# Shaping a minibinder against CbiO

This site on CbiO, a cobalt import ATP-binding protein from Enterobacteriaceae, posed a problem of mixed chemistry. Its strands offered backbone hydrogen bonds and nonpolar side chains, but charged residues lay among them, and a 71-residue minibinder had to accommodate all three.

Target sequence: MAEDEIARRIDDALTLVDAQHFRRQPIQCLSHGQKKRVAIAGALVLRARYLLLDEPTAGLDPSGRTQMIDIIKRIVAQGNHVVISSHDIDLIYEVSDTVYVLRRGEVLAEGTPGEVFAQRELIEQAGLSQPWLVKLHAELGLPLCKTEAEFFRRMREKGTV

Starting binder: MKNPEKYIEELAKINPKAAKIAKLIVDRIEASEKPRDIFIKAGHYEEDDEIIKLVLDSFKKMGFEGLKSSN

Predicted starting complex, target first:
């Protein structure tokens, strides 16, 4: 029972992070993004309910970043608690339900991504820029969209009807 | 989550600001009906980098698993 169950957990975890194709490769042969996905799979094999992702998109090319975002969304959809530390403002805007912004050790803002990142002066005090979707809303009066796909879908609909 | 009060108290001896932030996040997770909480690091101040590292190290002691940044 234990060996068969462990093997299934490993397969499920590798599949979830899109890593089944390089499961046999030595760690030193993996790209930076592949190493990150293997580390996340390890936590999933342990059935961790409390996950920590420190700078999950740092050092990734655009395709690797997109893949990591999709993996984070799948992990959250499984009902795990996830704490993410990131300087990637557009990542945080897209995947988080609660944001804390720090400045000199104090919580400058707390709330949903839309509530927090709409506060331009507070975000600038923290040395951050607003997510680009928030800027489109704030500067041009366009609809506030959670994702790039939603934004372009709405823009195409204006030209289709 | 393993003994969060113990590790927050230990953290408070090292950095009281980090301990306050760790407590805020732990309290939110323990009160939450939602499975996820997310925070962001302010990138302008090196003090915040150190505080975040200390908070994340405390969470590892509490049994959080996953991805750690090198450095």
């Amino acid at each position: 029972m234990a060996e068969d169950e462990i093997a299934r957990r490993i397969d499920d975890a590798l599949t979830l992070v899109d890593a089944q194709h390089f499961r046999r490769q030595p760690i030193q042969c993996l790209s930076h993004g592949q190493k990150k996905r293997v580390a996340i799979a390890g936590a999933l094999v342990l059935r961790a309910r409390y996950l920590l992702l420190d700078e999950p998109t740092a050092g990734l090319d655009p395709s690797g970043r997109t893949q990591m975002i999709d993996i984070i969304k799948r992990i959250v959809a499984q009902g795990n608690h996830v704490v993410i530390s990131s300087h990637d403002i557009d990542l945080i805007y897209e995947v988080s339900d609660t944001v804390y912004v720090l400045r000199r050790g104090e919580v400058l803002a707390e709330g949903t991504p839309g509530e927090v990142f709409a506060q331009r002066e507070l975000i600038e005090q923290a040395g951050l820029s607003q997510p680009w979707l928030v800027k489109l809303h704030a500067e041009l009066g366009l609809p506030l969209c959670k994702t790039e796909a939603e934004f372009f879908r709405r823009m195409r609909e204006k030209g289709t009807v | 989550m393993k003994n969060p009060e113990k590790y927050i108290e230990e953290l408070a001896k090292i950095n009281p600001k980090a301990a306050k932030i760790a407590k805020l996040i732990v309290d939110r997770i323990e009160a939450s009906e939602k499975p996820r909480d997310i925070f962001i690091k302010a990138g302008h101040y090196e003090e915040d980098d150190e505080i975040i590292k200390l908070v994340l190290d405390s969470f590892k002691k509490m049994g959080f698993e996953g991805l750690k940044s090198s450095n």

All structures and outcomes here were predicted by computation, and none was checked by experiment. Each round made replacements in the baseline, the best design up to that point.

## Round 1: F to L at position 39, Y to F at 45, L to Q at 56, F to L at 64

Binder F39 grazed target I84 and I92, Y45 hydrogen-bonded to target R103, L56 met target L52 and D54, and F64 covered target Y50, L51, L52 and V83. The variant was a far poorer predicted binder. Q56 added hydrogen bonds, but F45 lost one and L64 reached only Y50, so reduced nonpolar coverage may have contributed.

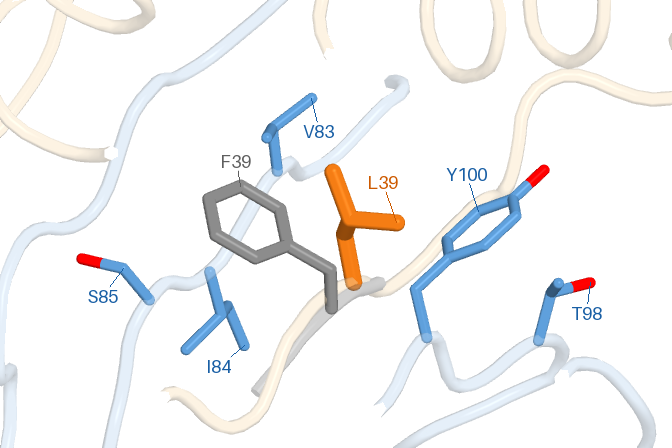
F to L at position 39 near target I84, T98 and Y100, with the old side chain gray, the new orange and target residues blue. Only one of the repeated predictions is pictured each time, with dashes for its possible hydrogen bonds; the text goes by what most predictions agree on, which may be fewer bonds.

## Round 2: I to L at position 29, K to Q at 34, F to E at 59

Binder I29 rested on target Y50 and H81, K34 brushed H81, and F59 contacted target V83. A far poorer predicted binder resulted. L29 lost H81, and E59 placed a carboxylate against target L52, probably a costly place for charge.

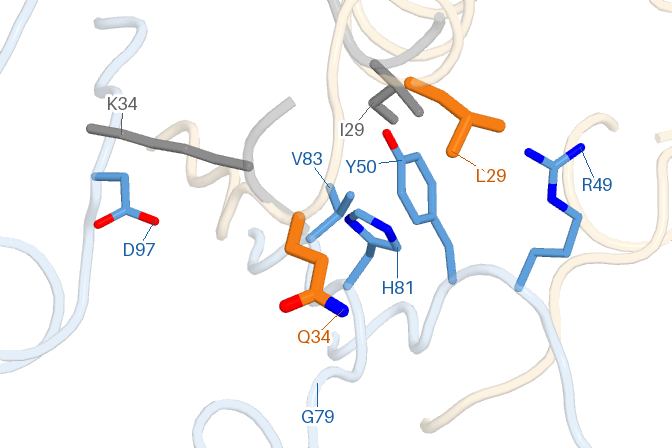
I to L at position 29 and K to Q at 34, near target Y50 and H81.

## Round 3: P to E at position 35, R to V at 36, A to Y at 42, L to I at 56

Binder P35 lay against target G79 and N80, R36 paired with target D97, A42 skimmed target L102, and L56 met target L52 and D54. This gave a poorer predicted binder. Y42 packed against L102 and I56 kept its partners, but losing the proline's packing and the salt bridge may have mattered more.

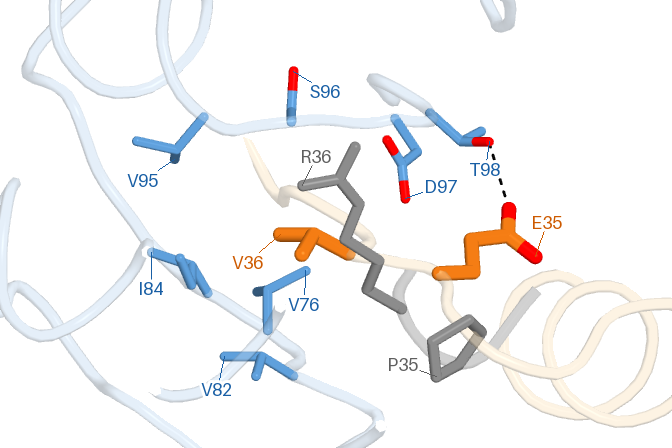
R to V at position 36 and P to E at 35, near target V82 and D97.

## Round 4: R to E at position 28, K to I at 34, K to H at 41

Binder R28 formed a salt bridge with target E110, K34 brushed target H81, and K41 leaned on target H87. Predicted binding was essentially unchanged. H41 made backbone hydrogen bonds with target Y100 and L102, perhaps offsetting the loss of salt bridges to E110 and D97.

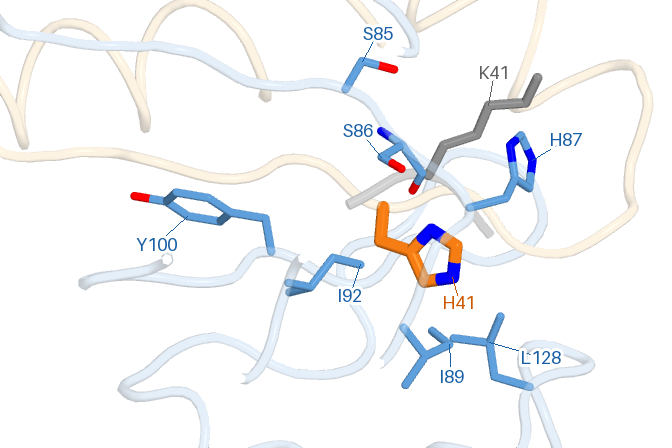
K to H at position 41, near target S86, H87 and Y100.

## Round 5: I to R at position 40

Binder I40, on the strand, lightly touched target I84, S86, Y100 and L102. This single replacement made a far poorer predicted binder. R40 gained a backbone hydrogen bond with I84, which does not explain the decline; a long, charged side chain probably suited these largely nonpolar surroundings badly.

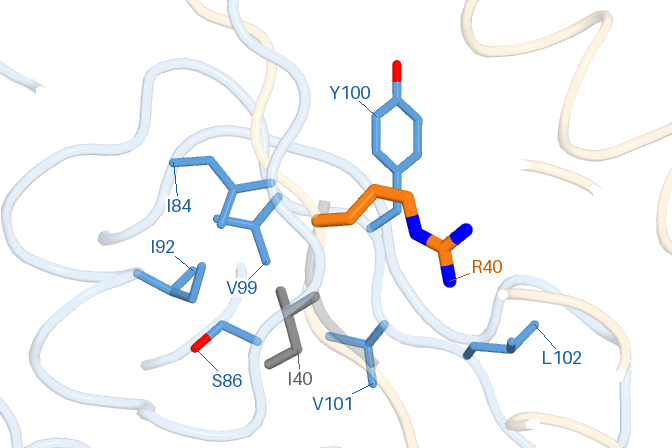
I to R at position 40, near target I84, Y100 and L102.

## Round 6: K to T at position 41

Binder K41 leaned on target H87. With threonine, the design was a better predicted binder and became the baseline. T41 hydrogen-bonded to the backbone of target S86, packed against I92 and V101, and paired its backbone with Y100 and L102. Histidine had made similar bonds, so threonine's advantage may have been its compact, branched shape, which favors strands.

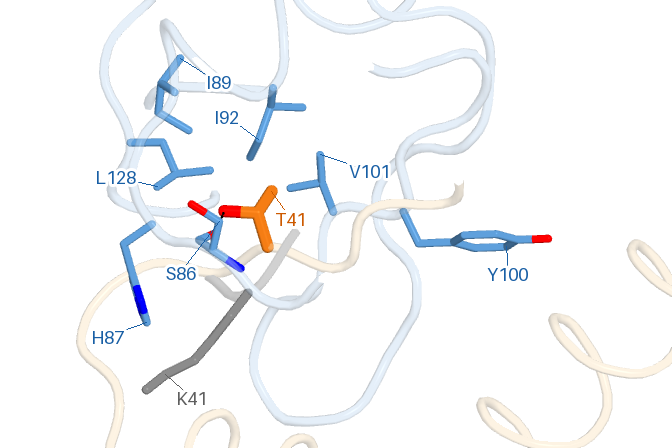
K to T at position 41, near target S86, I92 and V101.

## Round 7: I to L at position 25, R to V at 36, T to W at 41

Binder I25 touched target Y100, R36 bonded to target V82, D97 and T98, and T41 tied into target S86, Y100 and L102. The outcome was a poorer predicted binder. L25 kept its contact, but V36 and W41 lost their predecessors' hydrogen bonds, suggesting disrupted strand pairing.

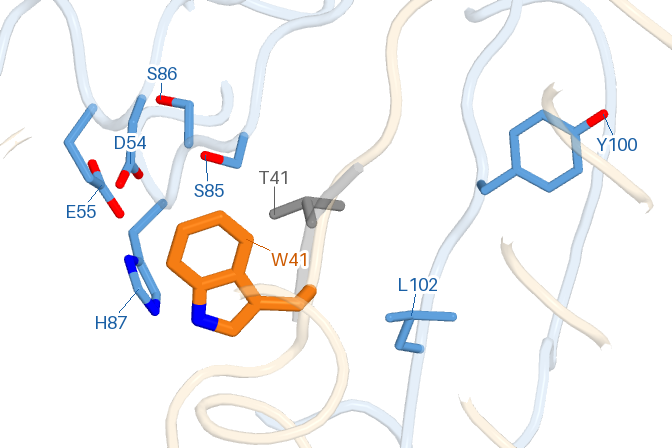
T to W at position 41, near target S85, H87 and L102.

## Round 8: D to V at position 37, E to R at 65, L to F at 67

Binder D37 sat close to the like-charged target D97, E65 contacted target A43, L46 and A48, and L67 met target K36, L53 and P56. Together the replacements yielded a better predicted binder, and all were carried forward. V37 removed the repulsion while retaining backbone pairing, R65 kept its backbone bonds, and F67 also reached target A39 and I40. Charge relief and fuller packing could both have helped.

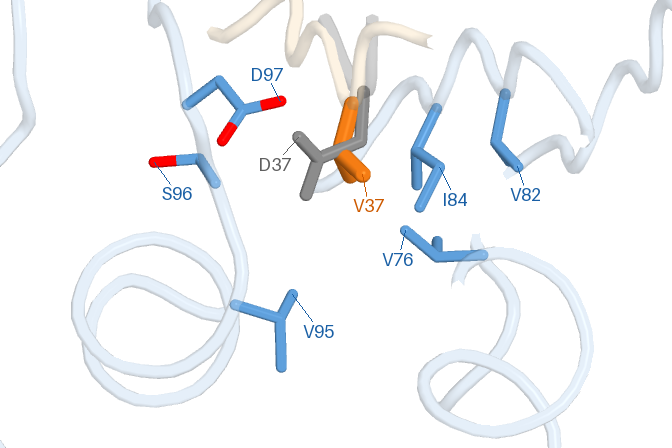
D to V at position 37, near target V76, S96 and D97.

## Round 9: L to K at position 24

Binder L24 rested on target Y100. The variant was neither a better nor a poorer predicted binder, so the baseline stayed. K24 added packing with target V107 and a salt bridge with E110, which may only have repaid the cost of taking charges partly out of water.

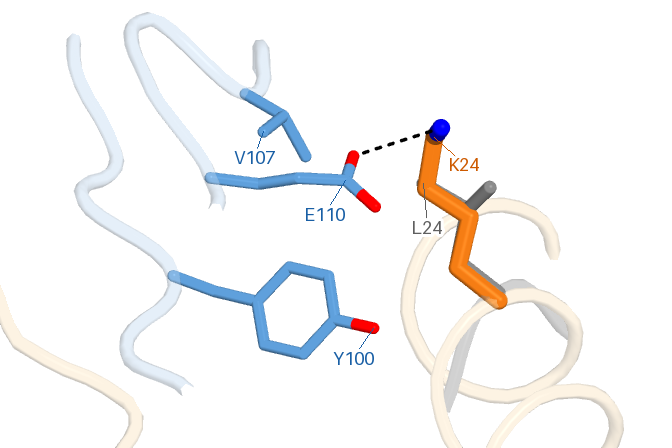
L to K at position 24, near target Y100, V107 and E110.

## Round 10: L to M at position 24, L to D at 56, G to N at 66

Binder L24 touched target Y100, L56 met target L52 and D54, and G66 skimmed L52. The design emerged a poorer predicted binder. M24 and N66 added packing, but D56 brought negative charge beside target D54, a likely source of repulsion.

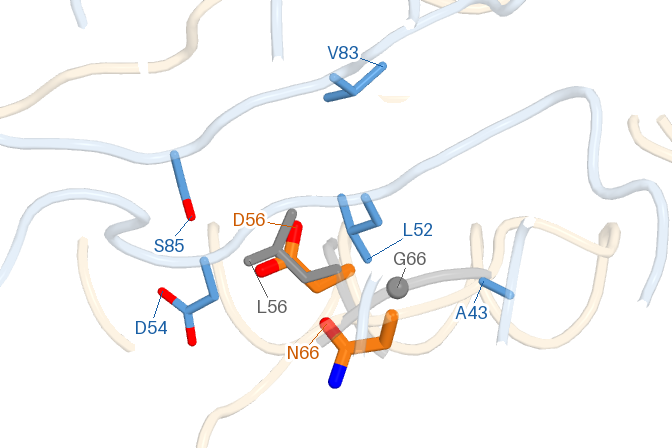
L to D at position 56 and G to N at 66, near target L52 and D54.

## Round 11: L to V at position 24, I to L at 38, F to S at 59, F to W at 67

Binder L24 and I38 contacted target Y100, with I38 also backbone-paired to V82 and I84. Binder F59 covered target V83, and F67 nestled among target A39, I40, L53 and P56. These changes produced a far poorer predicted binder. V24 kept Y100, but L38 lost its pairing, S59 made no lasting contact, and W67 lost I40, L53 and P56. Any of these losses could have contributed.

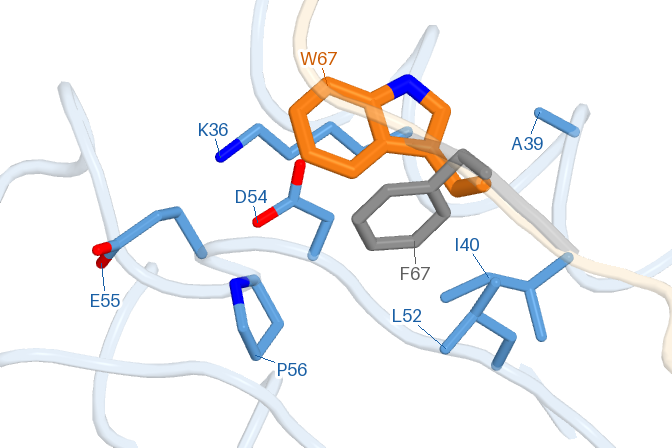
F to W at position 67, near target K36, A39 and I40.

## Round 12: V to A at position 37, L to M at 56, K to G at 60

Binder V37 touched target V76 and S96, L56 met target L52 and D54, and K60 grazed L52. Predicted binding scarcely moved, and the baseline stood. A37 lost packing but kept its backbone bonds, while M56 extended to target V83, I84 and S85, possibly compensating.

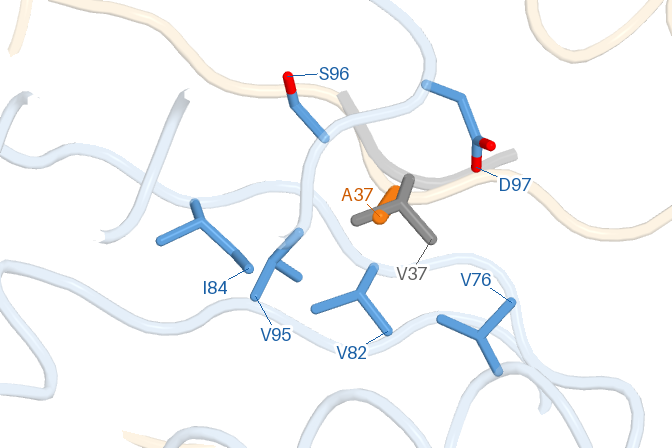
V to A at position 37, near target V76 and S96.

## Round 13: F to I at position 39, E to D at 47, F to V at 67, S to D at 69

Binder F39 now packed broadly around target I92, E47 touched target R104, F67 sat by target A39 and P56, and S69 hydrogen-bonded to target D54. This combination was a poorer predicted binder. I39 covered less, D47 lost contact, V67 lost P56 and a backbone bond to D54, and D69 left D54. Loosening around that aspartate was one plausible cause.

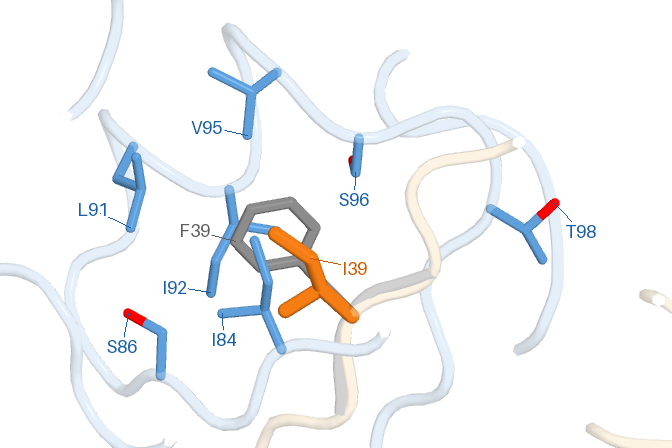
F to I at position 39, near target I84, I92 and S96.

## Round 14: I to V at position 51

Binder I51 lay against target G105. Valine gave a comparable predicted binder and was not adopted. It preserved the contact, suggesting that isoleucine's extra carbon contributed little.

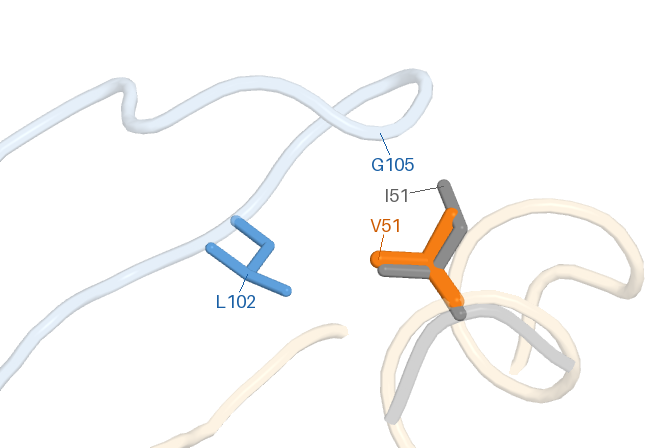
I to V at position 51, near target L102 and G105.

## Round 15: L to K at position 24, R to T at 36, F to A at 39, S to N at 69

Binder L24 touched target Y100, R36 bonded to target V82 and T98, F39 packed around target I92, and S69 bonded to target D54. The result was a better predicted binder, which became the baseline. K24 paired with target E110, T36 hydrogen-bonded to D97, and N69 held D54. Binder A39 kept its backbone bonds but packed only against I92, while V37 gained target V82 and I84. Less bulk may have let the strand settle, although no replacement could be credited individually, and K24 alone had made no difference.

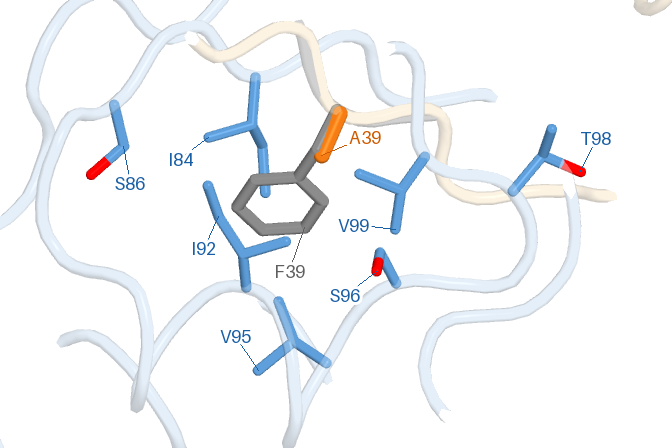
F to A at position 39, near target I84, I92 and V95.

## Round 16: A to L at position 42, H to N at 44, Y to D at 45, G to W at 66

Binder A42 and H44 contacted target H87, Y45 touched target G127, and G66 skimmed target L52. The replacements left a poorer predicted binder. L42 engaged target S86, D45 bonded to R104 and W66 packed against L52, but N44 lost contact. Binder T41 and G43 also lost hydrogen bonds, suggesting that the strand's end had shifted.

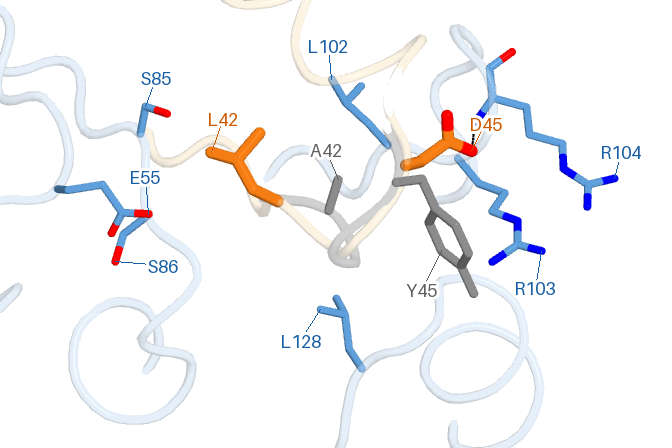
A to L at position 42 and Y to D at 45, near target S86 and R104.

## The resulting design

The best design came from round 15 and retained the replacements from rounds 6 and 8. It was a far better predicted binder than the start, with a confidently modelled interface.

Final binder: MKNPEKYIEELAKINPKAAKIAKKIVDRIEASEKPTVIAITAGHYEEDDEIIKLVLDSFKKMGFRGFKNSN

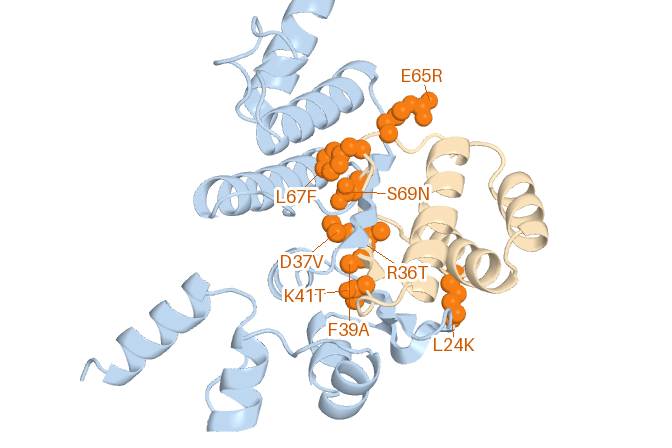
The final complex, with the target pale blue, the binder pale orange and side chains that differ from the start as orange spheres.

## What the target asked of a binder

The predictions favored a binder strand, positions 36 to 41, backbone-paired with target V82 to S86 on one side and D97 to L102 on the other. Threonine at 41 had the clearest support. The best design combined it with threonine at 36, valine at 37, isoleucine at 38 and 40, and alanine at 39.

Beyond the strand, the predictions favored nonpolar side chains at binder positions 56, 59 and 64 over target L52 and V83, and phenylalanine at 67, backbone-paired with target L52 and D54. This evidence came from grouped replacements and was less certain.

Arginine at binder position 40 was the clearest thing to avoid. Acidic side chains near target D54 or D97, polar ones at binder position 59, and tryptophan at 41 or 67 also accompanied poorer predicted binding.